Q: The target is a GGDEF domain-containing protein from Escherichia, possibly just one domain of it.

Its sequence: MKLKYSDYLASHDFLTNTYNRGGFLNAFKTILKNNNNNSICVLMLDIDHFKKINDQHGHHTGDIVISTVTKIIAKTIRRRDLFGRLGGEEFAVVFNGLSLAQIPSISERIRRNIEIKTQNLTVKYGVKKVTISIGGFVANSNKFTPSEMLINADKALYEAKRTGRNKVVIYTSD

The starting minibinder, 79 residues long: GKEALKKEFKEAIEKFYNEALKLLQDLIDGGMDDDDAQAEAENAFFNSVHAKKVELMEKGLTLKEAEEVRMKTMEELQQ

Where do they meet?

A: The binder's three helices cover the target's N-terminal M1 to K4, helical Y5, Y8 and L9, the loop from F14 to N17, and a helical patch around H60. All structures and binding effects here are computed predictions, not measurements.

Q: The first trial changes the binder's N to I at position 43, which grazes target Y8. Is predicted binding unaffected?

A: No, it drops sharply, and no reliable pose emerges. That slight contact doesn't explain the loss.

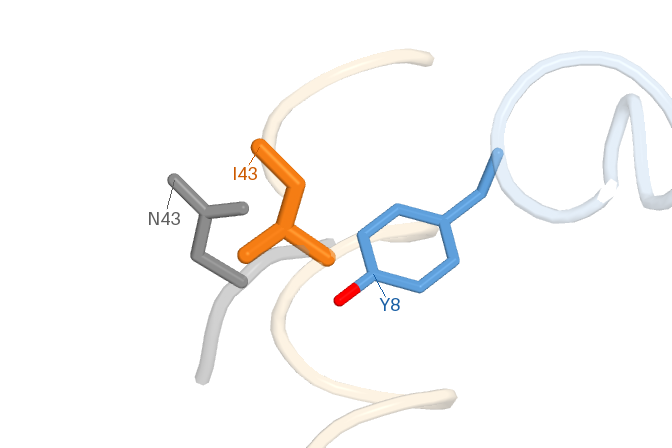
N to I at position 43 near target Y8, with the old side chain gray, the new orange and target residues blue. Here and below, any dashes link polar atoms that lie close in one sampled model; some don't hold up in repeat predictions, and the text doesn't count them.

Q: Binder Q78 hydrogen-bonds to target K2, L3 and Y5. Does Q to W at position 78 give a stronger predicted binder?

A: Yes, stronger, so it is kept. The ring lies against target K2 through Y5, probably burying more surface.

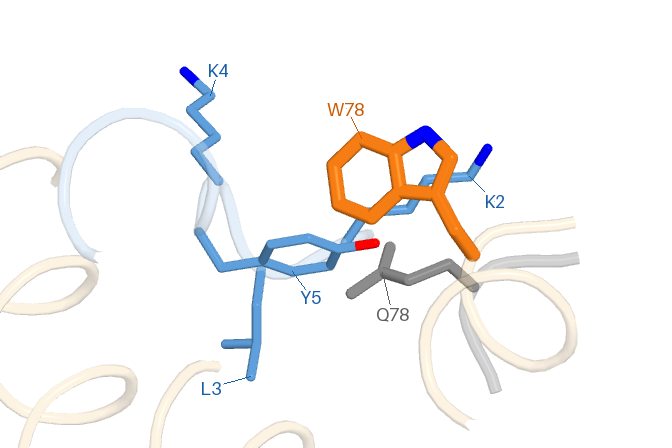
Q to W at position 78, with target K2 to Y5.

Q: Binder K59 has no lasting target contact. Should I expect K to A at position 59 to change binding?

A: Expect it to stay intact. Alanine makes no steady contact either, and is not kept.

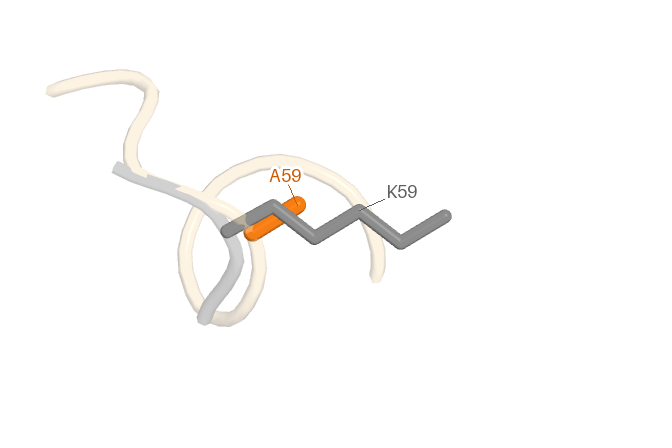
K to A at position 59, with no target residue close enough to draw.

Q: Binder L24 rests on target M1. Would L to Y at position 24 leave binding unaffected?

A: No, predicted binding drops. Tyrosine still meets M1, but binder A20 and L21 lose target L3, suggesting that the ring crowds its neighbours.

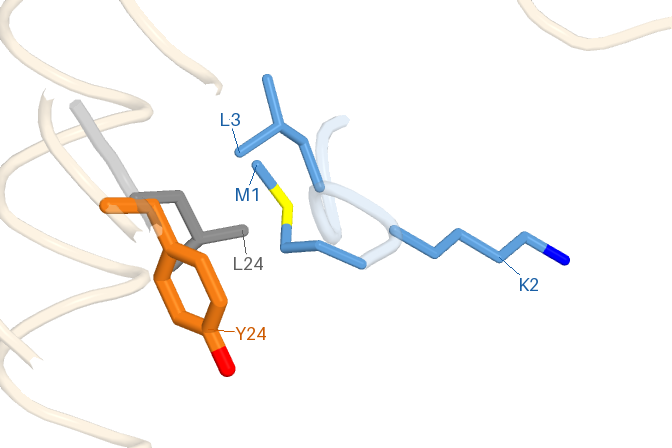
L to Y at position 24, with target M1, K2 and L3.

Q: Binder L21 touches target K2 and L3, and binder E67 touches target F14. Do L to Q at position 21 and E to F at position 67 together beat the best design so far?

A: Yes, predicted binding is stronger, and both carry forward. Q21 hydrogen-bonds to the target backbone at M1 and L3, while F67 gives F14 an aromatic partner. Either could be responsible.

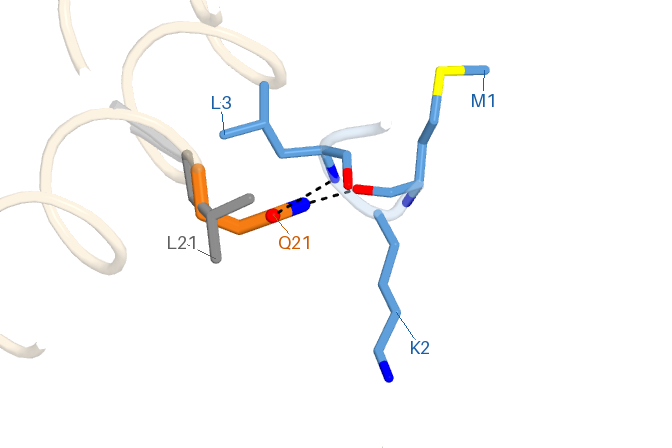
L to Q at position 21, with target M1, K2 and L3.

Q: Binder D34 sits against target M1. Should D to E at position 34 preserve binding or change it?

A: It is predicted to preserve it. The longer acid offers the same charge and contact, and D34 stays.

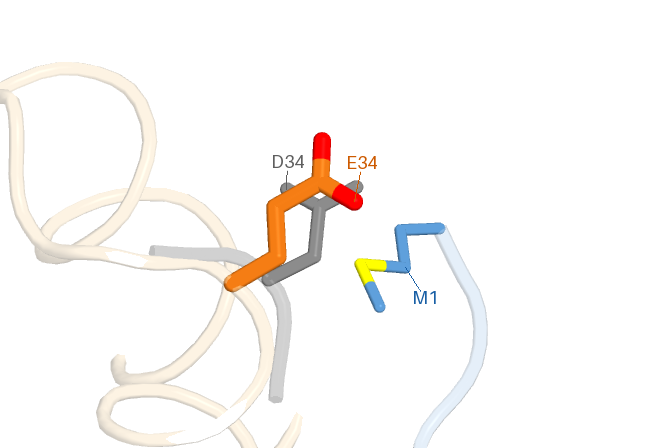
D to E at position 34, with target M1.

Q: Binder E42 leans on target K4. Is binding indifferent to E to V at position 42?

A: No, modelled binding rises, and valine is kept. It contacts target L3 and Y8, which probably suit a small nonpolar group better than a charge.

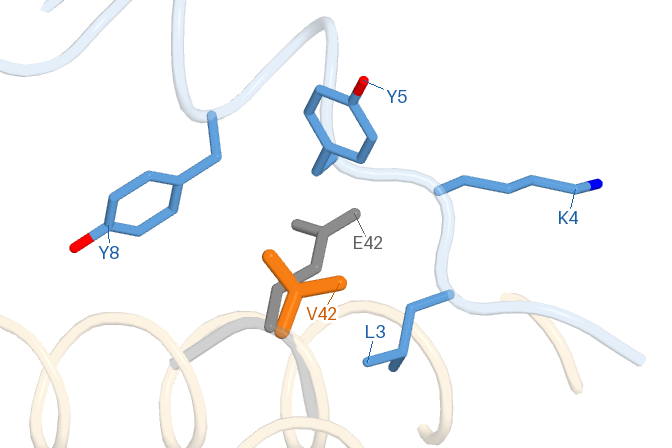
E to V at position 42, with target L3, K4, Y5 and Y8.

Q: Binder E58 just brushes target I64, K124 and Y125. Does E to R at position 58 strengthen binding?

A: No, the prediction is equivalent, so E58 stays. Arginine meets I64 and hydrogen-bonds to target T68 and K124, but added contacts need not add affinity.

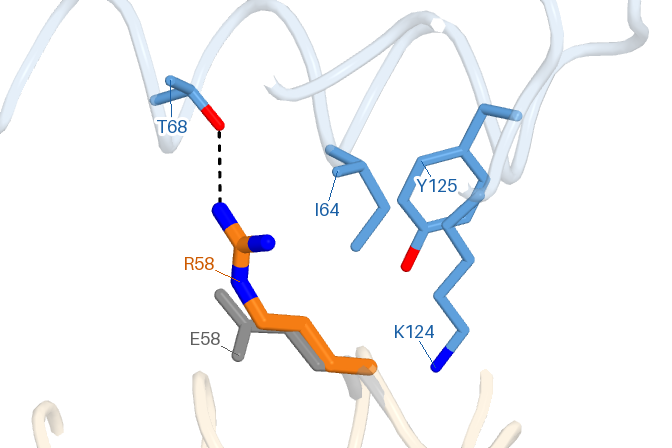
E to R at position 58, with target I64, T68, K124 and Y125.

Q: Binder W78 now lies on target L3 and Y5, hydrogen-bonding to the L3 backbone. Should I expect W to Q at position 78 to change binding?

A: Yes, for the better in the prediction, so glutamine returns. It hydrogen-bonds to target Y5 and, through its backbone, K2. The reversal may reflect the mutations adopted since, at positions 21, 42 and 67.

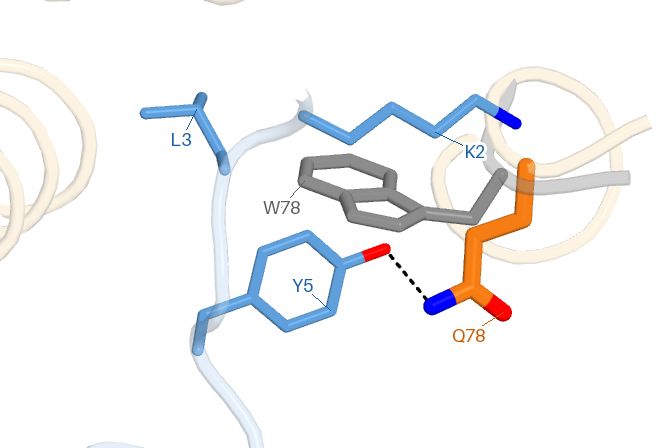
W to Q at position 78, with target K2, L3 and Y5.

Q: Binder V42 touches target Y5 and Y8, while binder M57 meets target L15 and H60. Would V to W at position 42 with M to T at position 57 leave binding unaffected?

A: No, predicted binding falls steeply, with no dependable pose. Tryptophan may be too bulky or threonine too short; the trial cannot separate them.

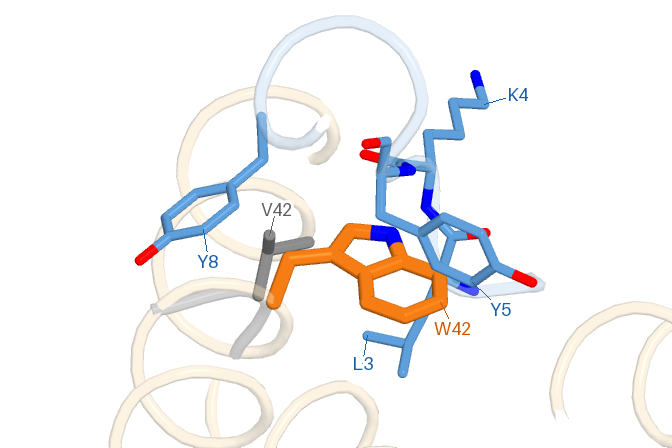
V to W at position 42, laid onto the earlier design's pose, with target L3, K4, Y5 and Y8.

Q: Binder Q25 skims target M1, and binder H50 rests on target T16 and N17. Does Q to F at position 25 with H to I at position 50 make a stronger binder?

A: No, it is predicted to be far weaker. Both new residues touch the same partners, but binder N47 loses its hydrogen bond to N17. That polar spot may dislike isoleucine, though neither mutation is isolated.

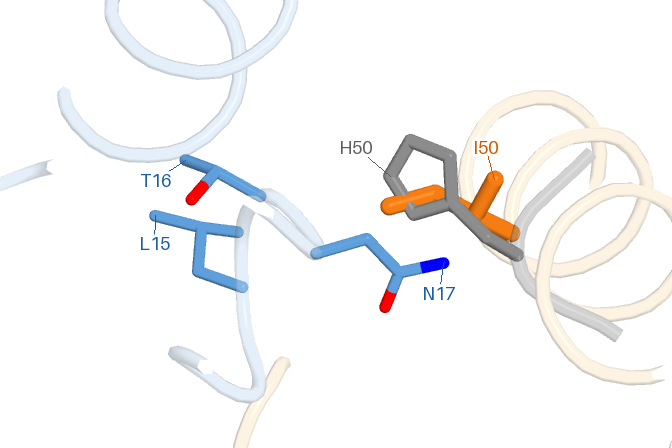
H to I at position 50, with target L15, T16 and N17.

Q: Binder F46 nestles among target Y5, Y8 and L9. Should F to D at position 46 leave binding intact or change it?

A: Change it, much for the worse in the prediction. Aspartate hydrogen-bonds to target Y5, Y8 and N17 but loses L9. Those bonds probably cannot repay burying a charge where a ring sat.

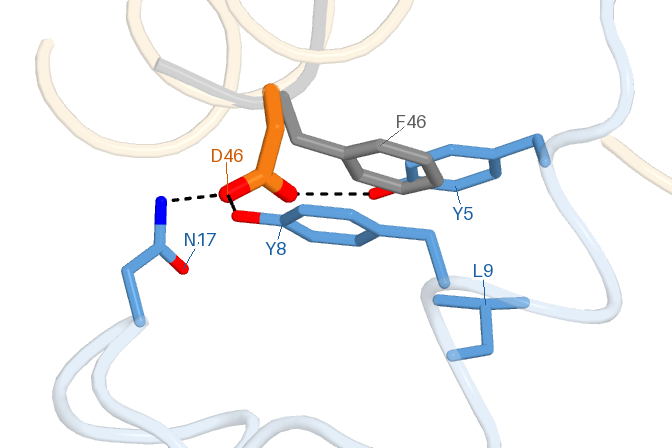
F to D at position 46, with target Y5, Y8, L9 and N17.

Q: Binder K53 touches target F14 and hydrogen-bonds to the backbone there and at L15. Is binding unaffected by K to I at position 53?

A: Yes, essentially, as modelled, and K53 stays. Isoleucine still touches F14, and binder H50 gains a bond to the L15 backbone, perhaps compensating.

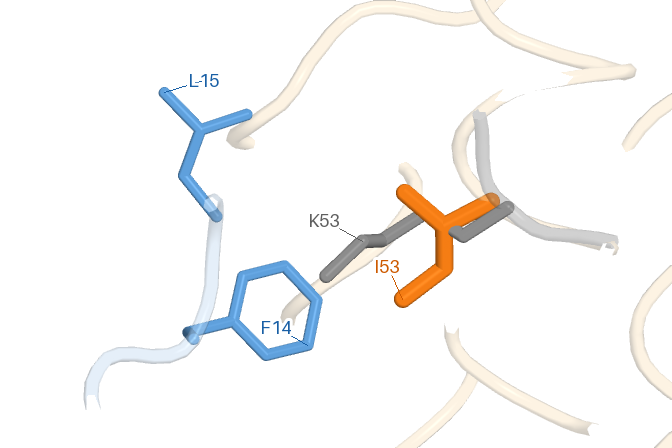
K to I at position 53, with target F14 and L15.

Q: Binder D34 touches target M1, and binder Q78 bonds to target K2 and Y5. Does D to L at position 34 with Q to W at position 78 beat the best design so far?

A: No, predicted binding is weaker. Leucine keeps M1, while tryptophan gains target L3 but loses the Y5 hydrogen bond. This fits glutamine now being preferred, though leucine may contribute.

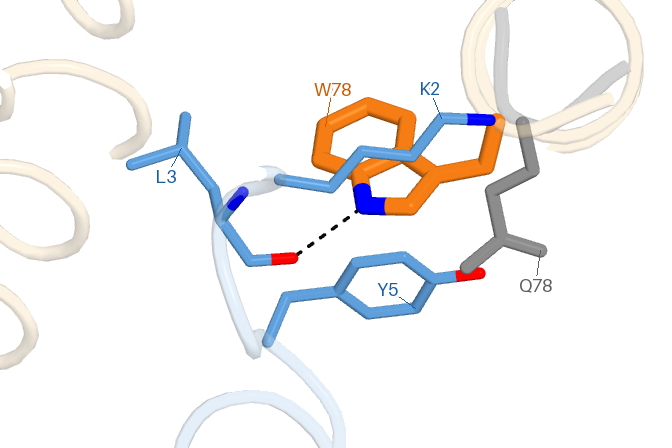
Q to W at position 78, with target K2, L3 and Y5.

Q: Binder M57 lies against target L15, its backbone bonding to target H60. Should I expect M to H at position 57 to change binding?

A: Expect a change for the worse. Histidine touches H60 but loses that bond and L15, perhaps because a rigid polar ring fits less well than flexible methionine.

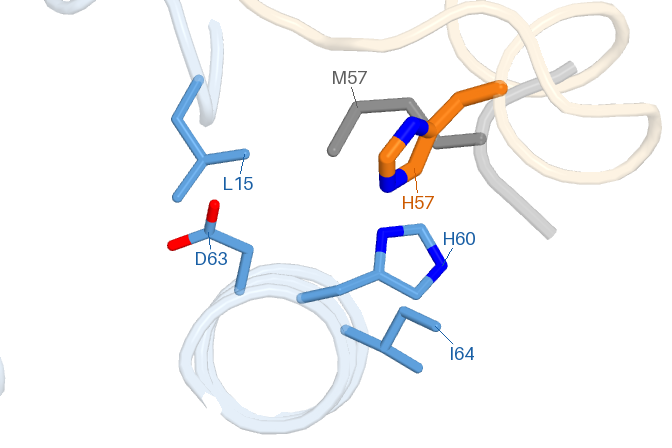
M to H at position 57, with target L15, H60, D63 and I64.

Q: Binder R70 leans on target F14. Would R to F at position 70 leave binding unaffected?

A: No, computed binding rises, and the mutation is kept. Phenylalanine reaches target L9 as well as F14, plausibly extending a hydrophobic cluster.

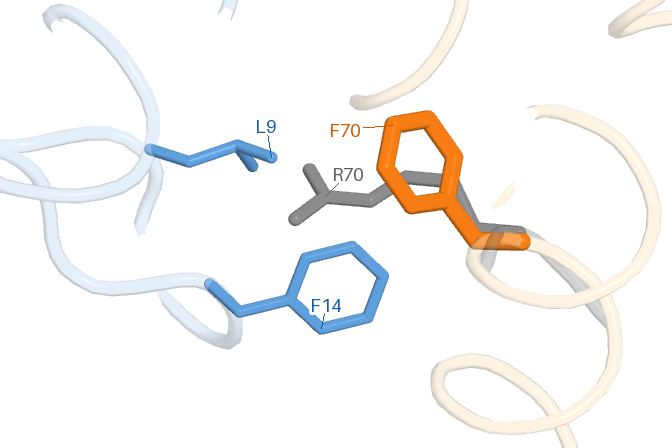
R to F at position 70, with target L9 and F14.

Q: Binder L63 contacts target F14, L15 and D63. Does L to I at position 63 give a stronger binder?

A: No, it is predicted to be equivalent, so leucine stays. Isoleucine keeps F14 and L15, likely the contacts that matter.

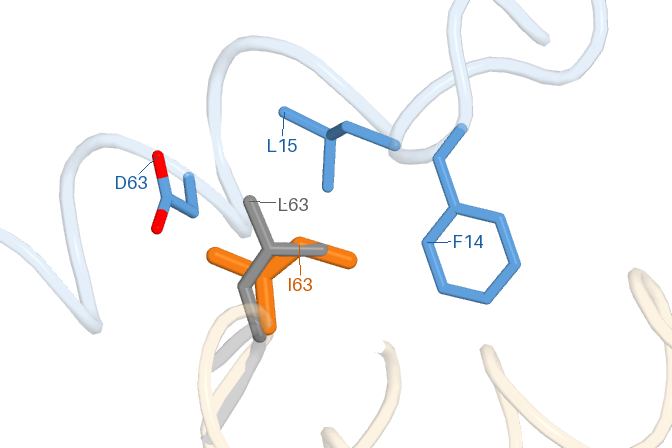
L to I at position 63, with target F14, L15 and D63.

Q: Which design ranks best overall?

A: The one carrying Q21, V42, F67 and F70. Its interface is confidently modelled, and its predicted binding is far better than the start's.

Its sequence: GKEALKKEFKEAIEKFYNEAQKLLQDLIDGGMDDDDAQAEAVNAFFNSVHAKKVELMEKGLTLKEAFEVFMKTMEELQQ

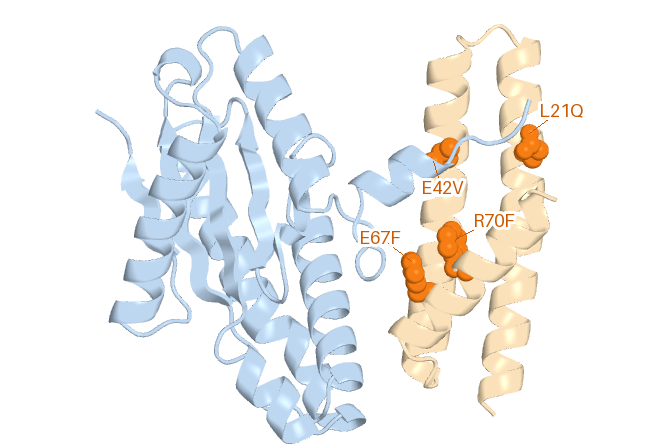
The final complex, with the target pale blue, the binder pale orange and side chains differing from the start as orange spheres.

Q: What does this target want from a binder?

A: The predictions favor nonpolar cover for target L3, Y5, Y8, L9 and F14: compact valine at binder position 42 and phenylalanine at 46 and 70. Glutamine at 21, bonding to the target's N-terminal backbone, and phenylalanine at 67 are favored as a pair. Leucine suits 24 and methionine suits 57, while 78 depends on context, with glutamine preferred once Q21, V42 and F67 are present.

They favor keeping binder N43, along with polar N47 and H50 beside target N17. They disfavor aspartate at 46, tyrosine at 24, histidine at 57 and, less certainly, a large ring at 42. The single mutations at 34, 53, 58, 59 and 63 make little predicted difference.